# Reshaping a nanobody against a surface-adhesin protein E-like domain

The target is a surface-adhesin protein E-like domain-containing protein from Burkholderiaceae.

Target sequence: MKRSALAGAMLAFMINGACAANWTTLIEGSTTAVYVDTSSVVHDKNLTRTRVRVVFGDPQPYSAPFPTKSMVSLWSFNCADKTWSMGETTMVGTAPGEVSVSPEYPDDYDNVVPDSMQKLVMDYVCKKS

Starting nanobody, numbered sequentially along its chain: EVQLVESGGGLVQTGDSLRLSCAASGSSFNPFGMAWFRQAPGKQRELVARVWFVFSPSYADFAKVRFTISRDTAKQTVYLQMSSLRPEDTAVYYCAVRTIRYDYWGQGTQVTVSS

Predicted structure:
């Protein structure tokens, strides 16, 4: 299976069948809101993967051919090393049809920065044993 | 096709500061990820700093106090501000960017820090 999130209609269907997306709010501020899809959390050895939604108070000017108002991204964490990787990301603008999808990236893990959205999500999904 | 143009390298002394630039050219280009890597003679290439989208930049341990990655979205340029340079920072510094479709690398800029 090449891509876990979109490996095929049957896999996506099975993931959605009993518990569709269950967005839990981690923070809602005037500049940023962050949500985790708790039904998407997968623990695989040293890695924990989850879908994350980020909504911006002001649309962000990077990446997509339009300013990005919100995004849903697959984040992978190495809970032991406190590192993370950004997977496939859907970016949505403010106008109808403004949707862009990034490809999957190689396994690039970066340190999770203190006081970051990544730290917030990591603390939530990397529960202590 | 996108071409990355690195600049700002050179010979400096221990304790000096240097700012590297990486500008994209050749097309309208909104990178999703930007990074600096470095490679000293006889060593493996190593990450210096990376920023994904609008998220906080991450740094290698040797860089997180002395170096700062930033970008100017209007110019589609990413910078690496290096301060308190040491001889062990001597390396070729490479810019790398990721777009929605492709990964691109610059050809590198030499930084030499003398004692």
């Amino acid at each position: 299976m090449k891509r876990s999130a979109l490996a095929g209609a049957m896999l996506a269907f099975m993931i959605n069948g009993a518990c569709a997306a269950n967005w839990t709010t981690l923070i809602e501020g005037s500049t940023t809101a962050v949500y985790v899809d708790t039904s998407s959390v997968v623990h695989d050895k040293n890695l924990t993967r989850t879908r994350v939604r980020v909504v911006f108070g002001d649309p962000q000017p990077y990446s997509a051919p339009f300013p990005t108002k919100s995004m849903v991204s697959l984040w992978s964490f190495n809970c032991a090393d406190k590192t993370w990787s950004m997977g496939e990301t859907t970016m949505v603008g403010t106008a109808p049809g403004e949707v862009s999808v990034s490809p999957e990236y190689p396994d690039d893990y970066d340190n999770v920065v203190p006081d970051s959205m990544q730290k917030l999500v990591m603390d939530y999904v990397c529960k202590k044993s | 096709e996108v071409q990355l143009v690195e600049s700002g390298g050179g010979l400096v002394q221990t304790g000096d500061s240097l700012r590297l630039s990486c500008a994209a050219s050749g097309s309208s280009f909104n990178p999703f990820g930007m990074a600096w890597f470095r490679q000293a003679p006889g060593k493996q290439r190593e990450l210096v700093a990376r920023v994904w989208f609008v998220f906080s930049p991450s740094y290698a341990d040797f860089a997180k106090v002395r170096f700062t990655i930033s970008r100017d979205t209007a110019k589609q340029t990413v910078y690496l501000q290096m301060s308190s340079l040491r001889p062990e920072d001597t390396a070729v510094y490479y810019c790398a960017v990721r777009t929605i479709r492709y990964d691109y690398w610059g050809q590198g800029t030499q930084v030499t820090v003398s004692s």

All structures and binding changes described here are computed predictions, not measurements.

## The CDR2 hydrophobic patch and the middle of CDR3

The first variant combines F55L and S58Y, and its predicted binding is greatly impaired relative to the starting design. Originally, the binder's Phe55 rests among the target's Val54, Met71, Trp75, Met86, Met117 and Gln118, while its Ser58 only grazes the target's Asp110, Asn111 and Val113. The variant cannot be placed reliably on the target, so its own contacts are unknown. Leucine may fill this largely hydrophobic pocket less well than a flat aromatic ring, or tyrosine may be too bulky at position 58. The starting design remains the best design so far.

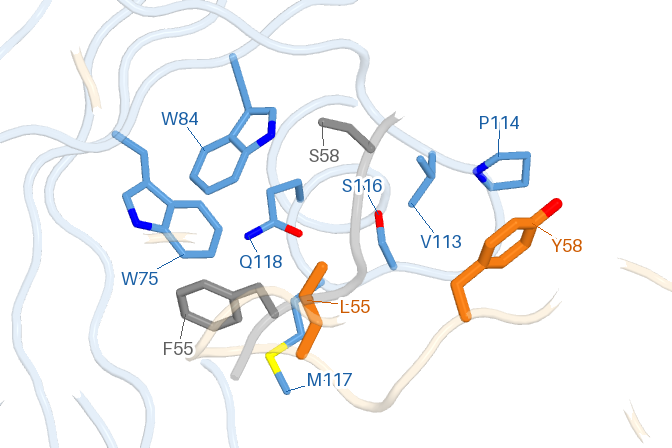
F55L and S58Y near target residues including Trp75, Trp84, Val113 and Met117, with old side chains in gray, new ones in orange and the target's residues in blue. Throughout, dashed lines are the polar contacts of just the one model drawn; only those that persist from model to model count as bonds in the text.

Once T99I is introduced, the modelled interaction weakens sharply, and the substitution is dropped. Thr99, in the binder's CDR3, makes a backbone hydrogen bond to the target's Tyr105. Isoleucine has the same backbone atoms, so that contact does not explain the loss, and the variant yields no dependable complex to inspect. One possibility is that the smaller, polar threonine helps the loop hold its shape.

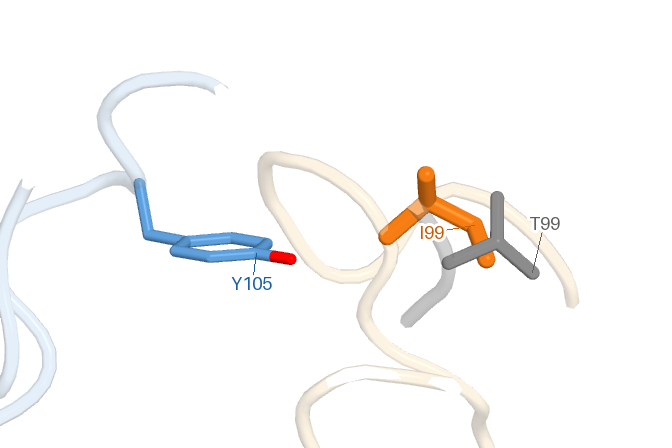
T99I beside the target's Tyr105, with the variant laid onto the earlier design's pose.

For binding to the target, F53G with I100T is predicted to be very harmful. The binder's Phe53, in CDR2, lies against the target's Phe56, Tyr62, Ser63, Thr68 and Met71, whereas its Ile100 only skirts Met91 and the stretch around Ser102. No trustworthy binding position emerges for the variant. Glycine removes the whole aromatic side chain and loosens the backbone, which makes it the likelier cause, although the two substitutions are not separated. Neither is kept.

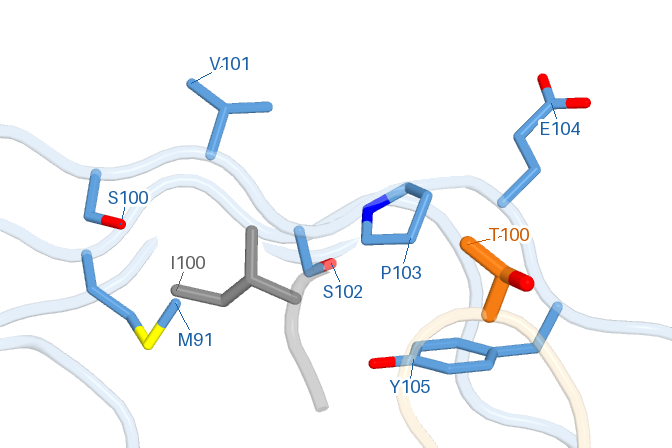
I100T near the target's Met91 and its stretch from Ser100 to Tyr105, with the variant laid onto the earlier design's pose.

The interaction between the target and the V54N, S58I variant suffers heavily in the prediction. The binder's Val54 nestles against the target's Phe56, Gln60 and Tyr62, and its Ser58 again has only marginal contact. With both replaced, the placement becomes uncertain. A polar amide may be costly to bury beside aromatic rings, and a branched isoleucine may crowd position 58. The starting design stays in place.

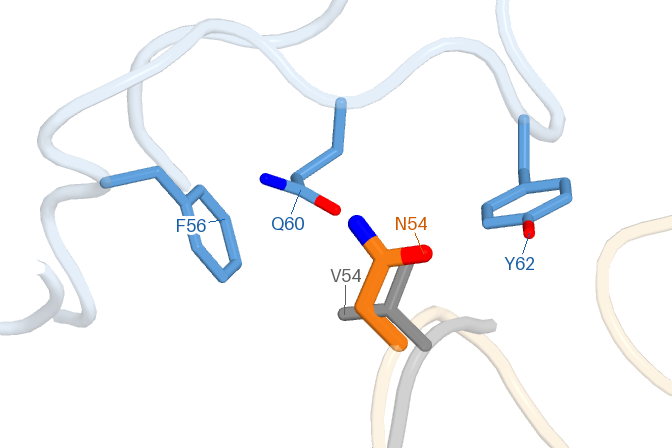
V54N among the target's Phe56, Gln60 and Tyr62, with the variant laid onto the earlier design's pose.

## The CDR3 flank and CDR1

Relative to the best design so far, D103L makes the predicted interaction weaker, and it is not retained. The binder's Asp103, in CDR3, just brushes the target's Tyr105. Leucine might seem a good partner for that ring, but the variant has no reliable bound arrangement. So faint an original contact explains little, though the result suggests that a hydrophobic side chain alone is not enough here.

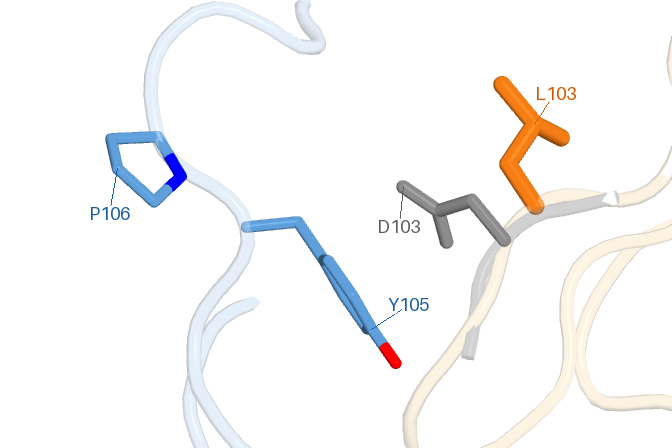
D103L near the target's Tyr105 and Pro106.

With N30H, I100S and D103Y together, the binder is predicted to bind the target more readily. In CDR1, Asn30 reaches only the target's Ser63, whereas His30 also covers Ala64 and Pro65 and hydrogen-bonds to the Ala64 backbone. In CDR3, the glancing Ile100 becomes a serine that hydrogen-bonds to the target's own Ser100 and touches its Ser102. The binder's new Tyr103 leans on the target's Tyr105 and Asp107 and hydrogen-bonds to the latter. Tyrosine offers both a ring and a hydroxyl, which may suit this aromatic, acidic loop better than aspartate or leucine.

Other contacts shift too. The binder's Pro31 gains a backbone hydrogen bond to Ser63, its Arg50 a salt bridge to Asp107, and its Arg98 a hydrogen bond to the Met86 backbone, while its Phe32 and Trp52 lose touch with Tyr105. No single substitution can take the credit, and all three are carried forward in the new best design so far.

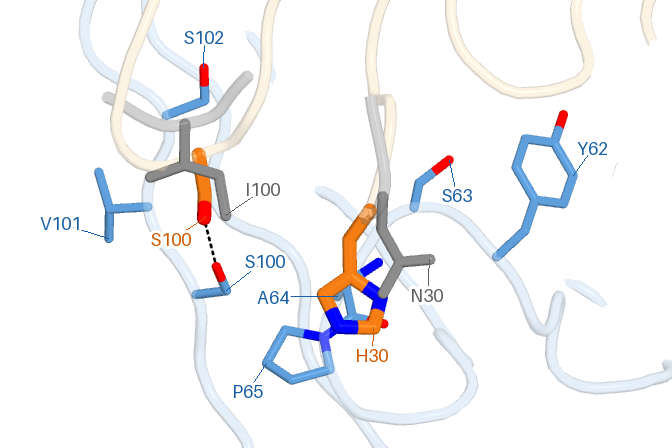
I100S and N30H with the target's stretches from Tyr62 to Pro65 and from Ser100 to Ser102.

## The far end of CDR2

Binding-wise, the S58K variant is predicted to be severely impaired. The binder's Ser58 sits at the fringe of the target's Asp110, Asn111 and Val113, so a lysine might be expected to find a salt bridge. Instead, the variant has no convincing position on the target, and serine is kept. This substitution isolates position 58, and it agrees with the earlier variants carrying tyrosine or isoleucine there. The simplest inference is that the site needs a small side chain, however light its contacts appear.

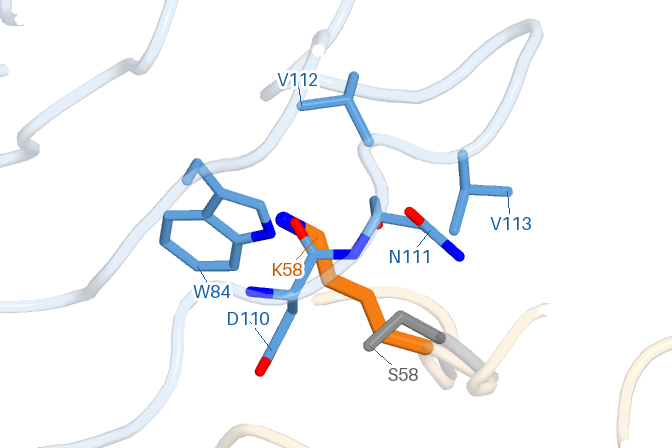
S58K near the target's Trp84, Asp110, Asn111 and Val113, with the variant laid onto the earlier design's pose.

Once Y59S is introduced, the computed interaction strengthens. The binder's residue 59 makes a backbone hydrogen bond to the target's Asn111 as either tyrosine or serine, so the differences lie elsewhere. The binder's Leu47 and Trp52 gain contact with the target's Asp110, and its Arg50 exchanges the salt bridge to Asp107 for one to Asp108. Its Phe53 meanwhile loses contact with Phe56 and Ser63. Removing the large ring may let CDR2 settle differently against the acidic loop, an indirect effect. Ser59 joins the best design so far.

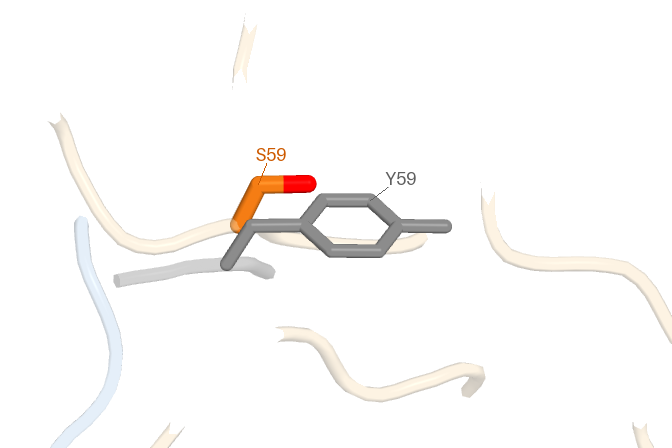
Y59S, with no target residue close enough to be drawn.

## The Ser63 loop and the acidic loop

For predicted binding, H30Y with Y102G is beneficial. The binder's Tyr30 covers the target's Ser63, Ala64 and Pro65 as histidine does, but without the hydrogen bond to Ala64, so that bond appears dispensable. In CDR3, Gly102 keeps the backbone hydrogen bond that Tyr102 makes to the target's Tyr105. Elsewhere, the binder's Phe55 picks up contact with Met71 and its Ser100 with Ser102, while Trp52 loses its close packing with Asp110 and Arg101 loses a backbone hydrogen bond to Tyr105.

A broader ring may fit better against the target's proline, or glycine may let CDR3 relax, and this variant cannot distinguish the two. Both substitutions pass into the best design so far.

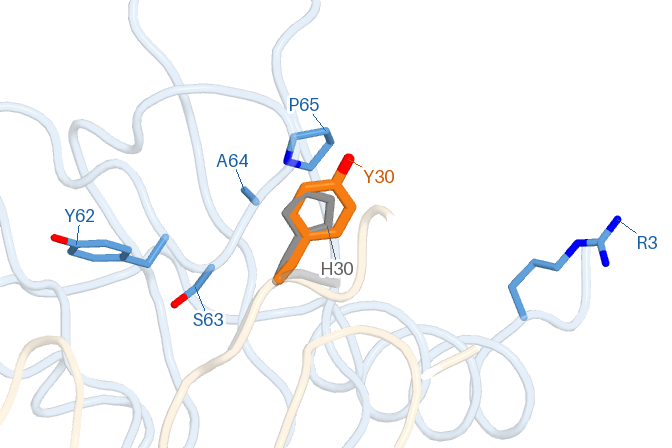
H30Y beside the target's Tyr62, Ser63, Ala64 and Pro65, with its Arg3 also drawn.

The interaction between the target and the R50N, W52M variant is predicted to suffer greatly. In the binder's CDR2, Arg50 forms salt bridges with the target's Asp108 and Asp110, and Trp52 both meets Trp84 and hydrogen-bonds to Asp110. Asparagine is short and uncharged, and methionine lacks the indole's ring and its NH donor. The variant has no credible docked position, plausibly because much of the grip on the acidic loop disappears at once. Both substitutions are discarded.

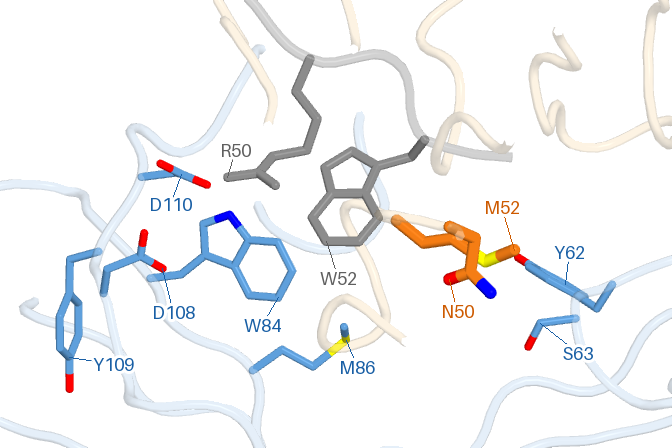
W52M and R50N near target residues including Trp84, Met86, Asp108 and Asp110.

Relative to the best design so far, Y30N with R98F makes the modelled interaction much weaker, and neither is adopted. Y30N restores the starting residue, giving up the ring that spans the target's Ser63 to Pro65. The binder's Arg98, in CDR3, lies along the target's Met86 and Tyr105, hydrogen-bonds to the Met86 backbone and forms a salt bridge with Asp108. Phenylalanine can supply neither polar interaction. That is a plausible reason why the variant cannot be placed with confidence, but the loss of Tyr30 may also contribute.

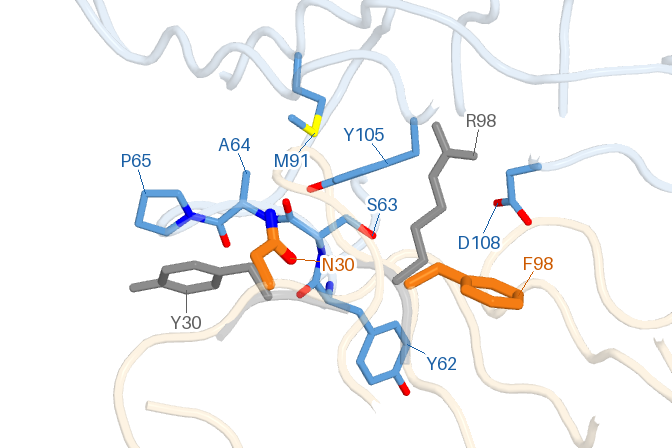
Y30N and R98F near target residues including Ser63, Pro65, Tyr105 and Asp108, with the variant laid onto the earlier design's pose.

## Aromatic side chains across the interface

Carrying F32L, the binder is expected to bind the target less readily. Its Phe32, in CDR1, spans the target's Ser63, Met86, Met91 and Ser102, while leucine reaches only the methionines. CDR3 also rearranges. The binder's Arg98 loses its salt bridge with Asp108 and gains hydrogen bonds to the backbones of Gly87 and Pro103. The backbone hydrogen bond from its Thr99 moves from Tyr105 to Ser102, and its Ser100 loses contact with Ser102. The ring thus seems both to fill space and to help position the neighbouring loop, and Phe32 is kept.

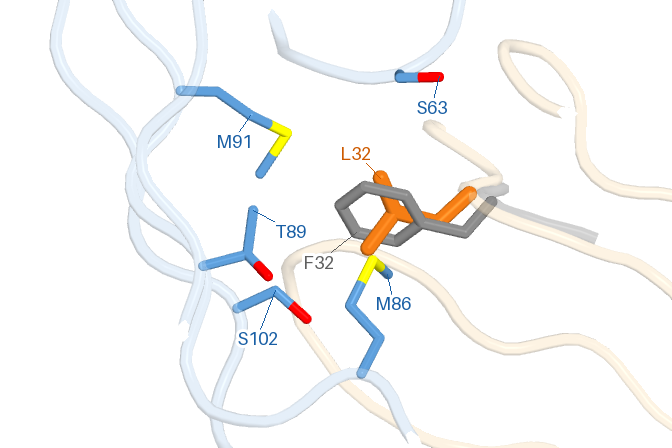
F32L among the target's Ser63, Met86, Thr89, Met91 and Ser102.

The variant with Y30N and Y103D is greatly impaired in predicted binding, leaving the best design so far unchanged. The binder's Tyr30 covers the target's Ser63 to Pro65, and its Tyr103 now lies against Tyr105 and Asp108, hydrogen-bonding to Asp108. The variant gives up both rings, and its placement is unreliable. An aspartate at position 103 may also be repelled by the acidic loop. Yet the starting design forms an interface with these same two residues, which suggests that their cost depends on the other substitutions made since.

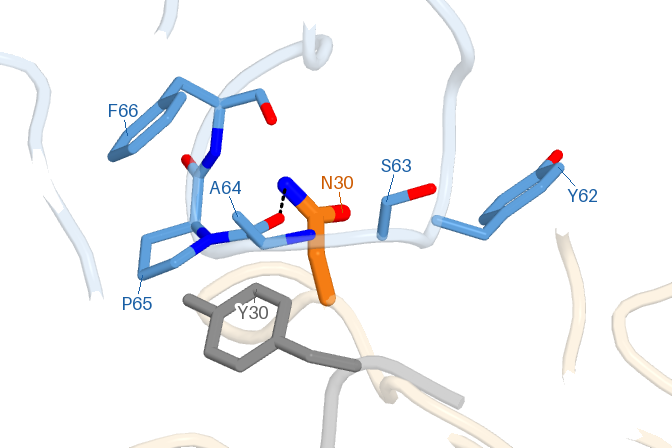
Y30N beside the target's loop from Tyr62 to Phe66.

Once F32M, F55Y and S100D are introduced, the predicted interaction weakens. The binder's Met32 keeps contact with the target's Ser63, Met91 and Ser102, but trades Met86 for Thr89. Its Tyr55 still meets Trp75, Trp84 and Met117 but loses Met71 and Met86, perhaps because a hydroxyl fits poorly in that hydrophobic pocket. Its Asp100 has only glancing contacts where serine sits snugly against the target's Ser102.

The binder's Tyr103 also loses its packing with Asp108. As with F32L, Arg98 gives up its salt bridge for new hydrogen bonds and Thr99 loses its bond to Tyr105. The repeated pattern points to position 32 without isolating it, and none of the three substitutions is kept.

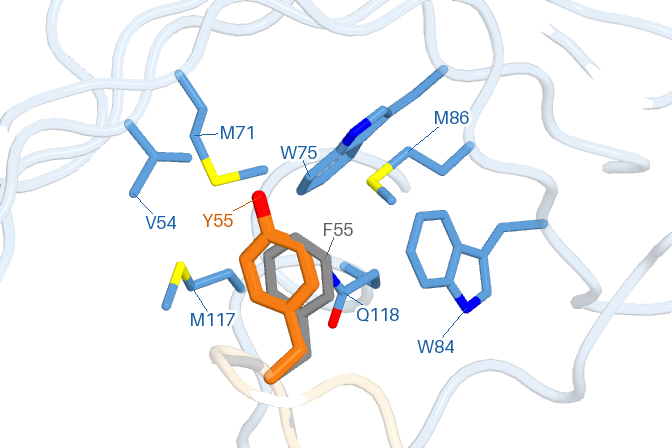
F55Y among target residues including Met71, Trp75, Trp84, Met86 and Met117.

For binding to the target, the combination of P31F, W52Y and F55Y is computed to be very harmful. The binder's Pro31 makes a backbone hydrogen bond to the target's Ser63, its Trp52 links Trp84 with Asp110, and its Phe55 fills the pocket lined by methionines and tryptophans. No dependable complex results, and all three substitutions are set aside. Because the preceding variant still docks with Tyr55, the further damage may come from losing proline's rigidity or tryptophan's reach.

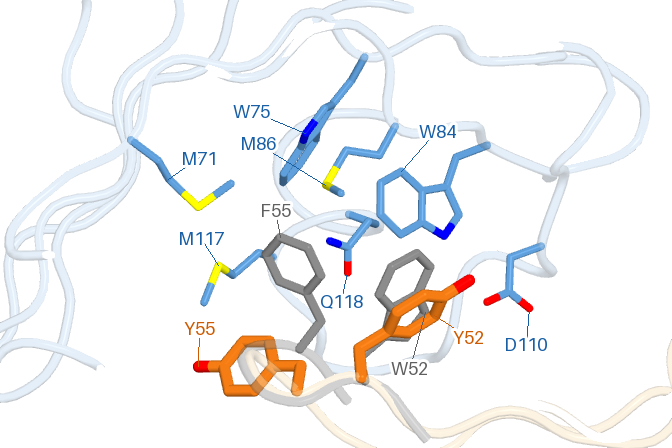
F55Y and W52Y near target residues including Trp75, Trp84, Asp110 and Met117, with the variant laid onto the earlier design's pose.

## The interface as a whole

The best design overall carries N30Y, Y59S, I100S, Y102G and D103Y. Its predicted binding is far better than that of the starting design, and its interface is modelled with confidence.

Final sequence: EVQLVESGGGLVQTGDSLRLSCAASGSSFYPFGMAWFRQAPGKQRELVARVWFVFSPSSADFAKVRFTISRDTAKQTVYLQMSSLRPEDTAVYYCAVRTSRGYYWGQGTQVTVSS

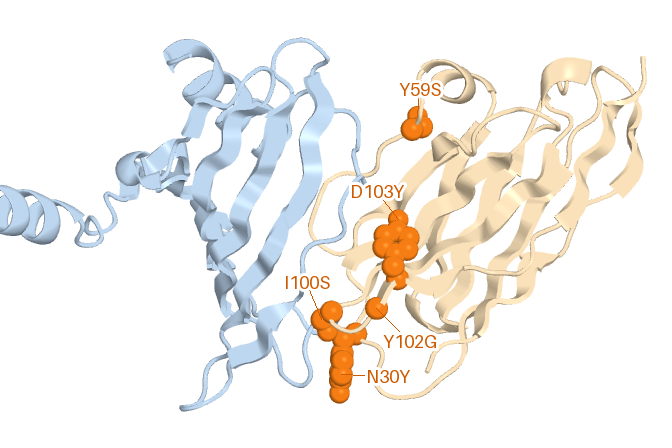
The whole final complex, with the target in pale blue, the binder in pale orange and the side chains that differ from the start as orange spheres.

Against the target's hydrophobic surface, the predictions favor keeping the binder's Phe55 in the pocket of Met71, Trp75, Trp84, Met86 and Met117, and its Phe32 across Met86 and Met91. They also favor Phe53 beside the target's Tyr62, Val54 beside Phe56, and a ring at position 30, next to Pro31, over the loop from Ser63 to Pro65. Of these positions, only 32 is tested alone.

At the target's acidic loop, they favor positive charges and hydrogen-bond donors. The binder's Arg50 and Arg98 supply the salt bridges, Trp52 and Ser58 hydrogen-bond to Asp110, and Tyr103 engages both Tyr105 and Asp108. Where the binder's contact runs through its backbone, the preferred designs have small residues, namely Ser59, Thr99 and Gly102, and serine also suits position 100.

The predictions argue against a larger side chain at binder position 58, isoleucine at 99, leucine at 32 or 103, and combinations that remove the interface arginines or trade its aromatic rings for smaller or more polar groups.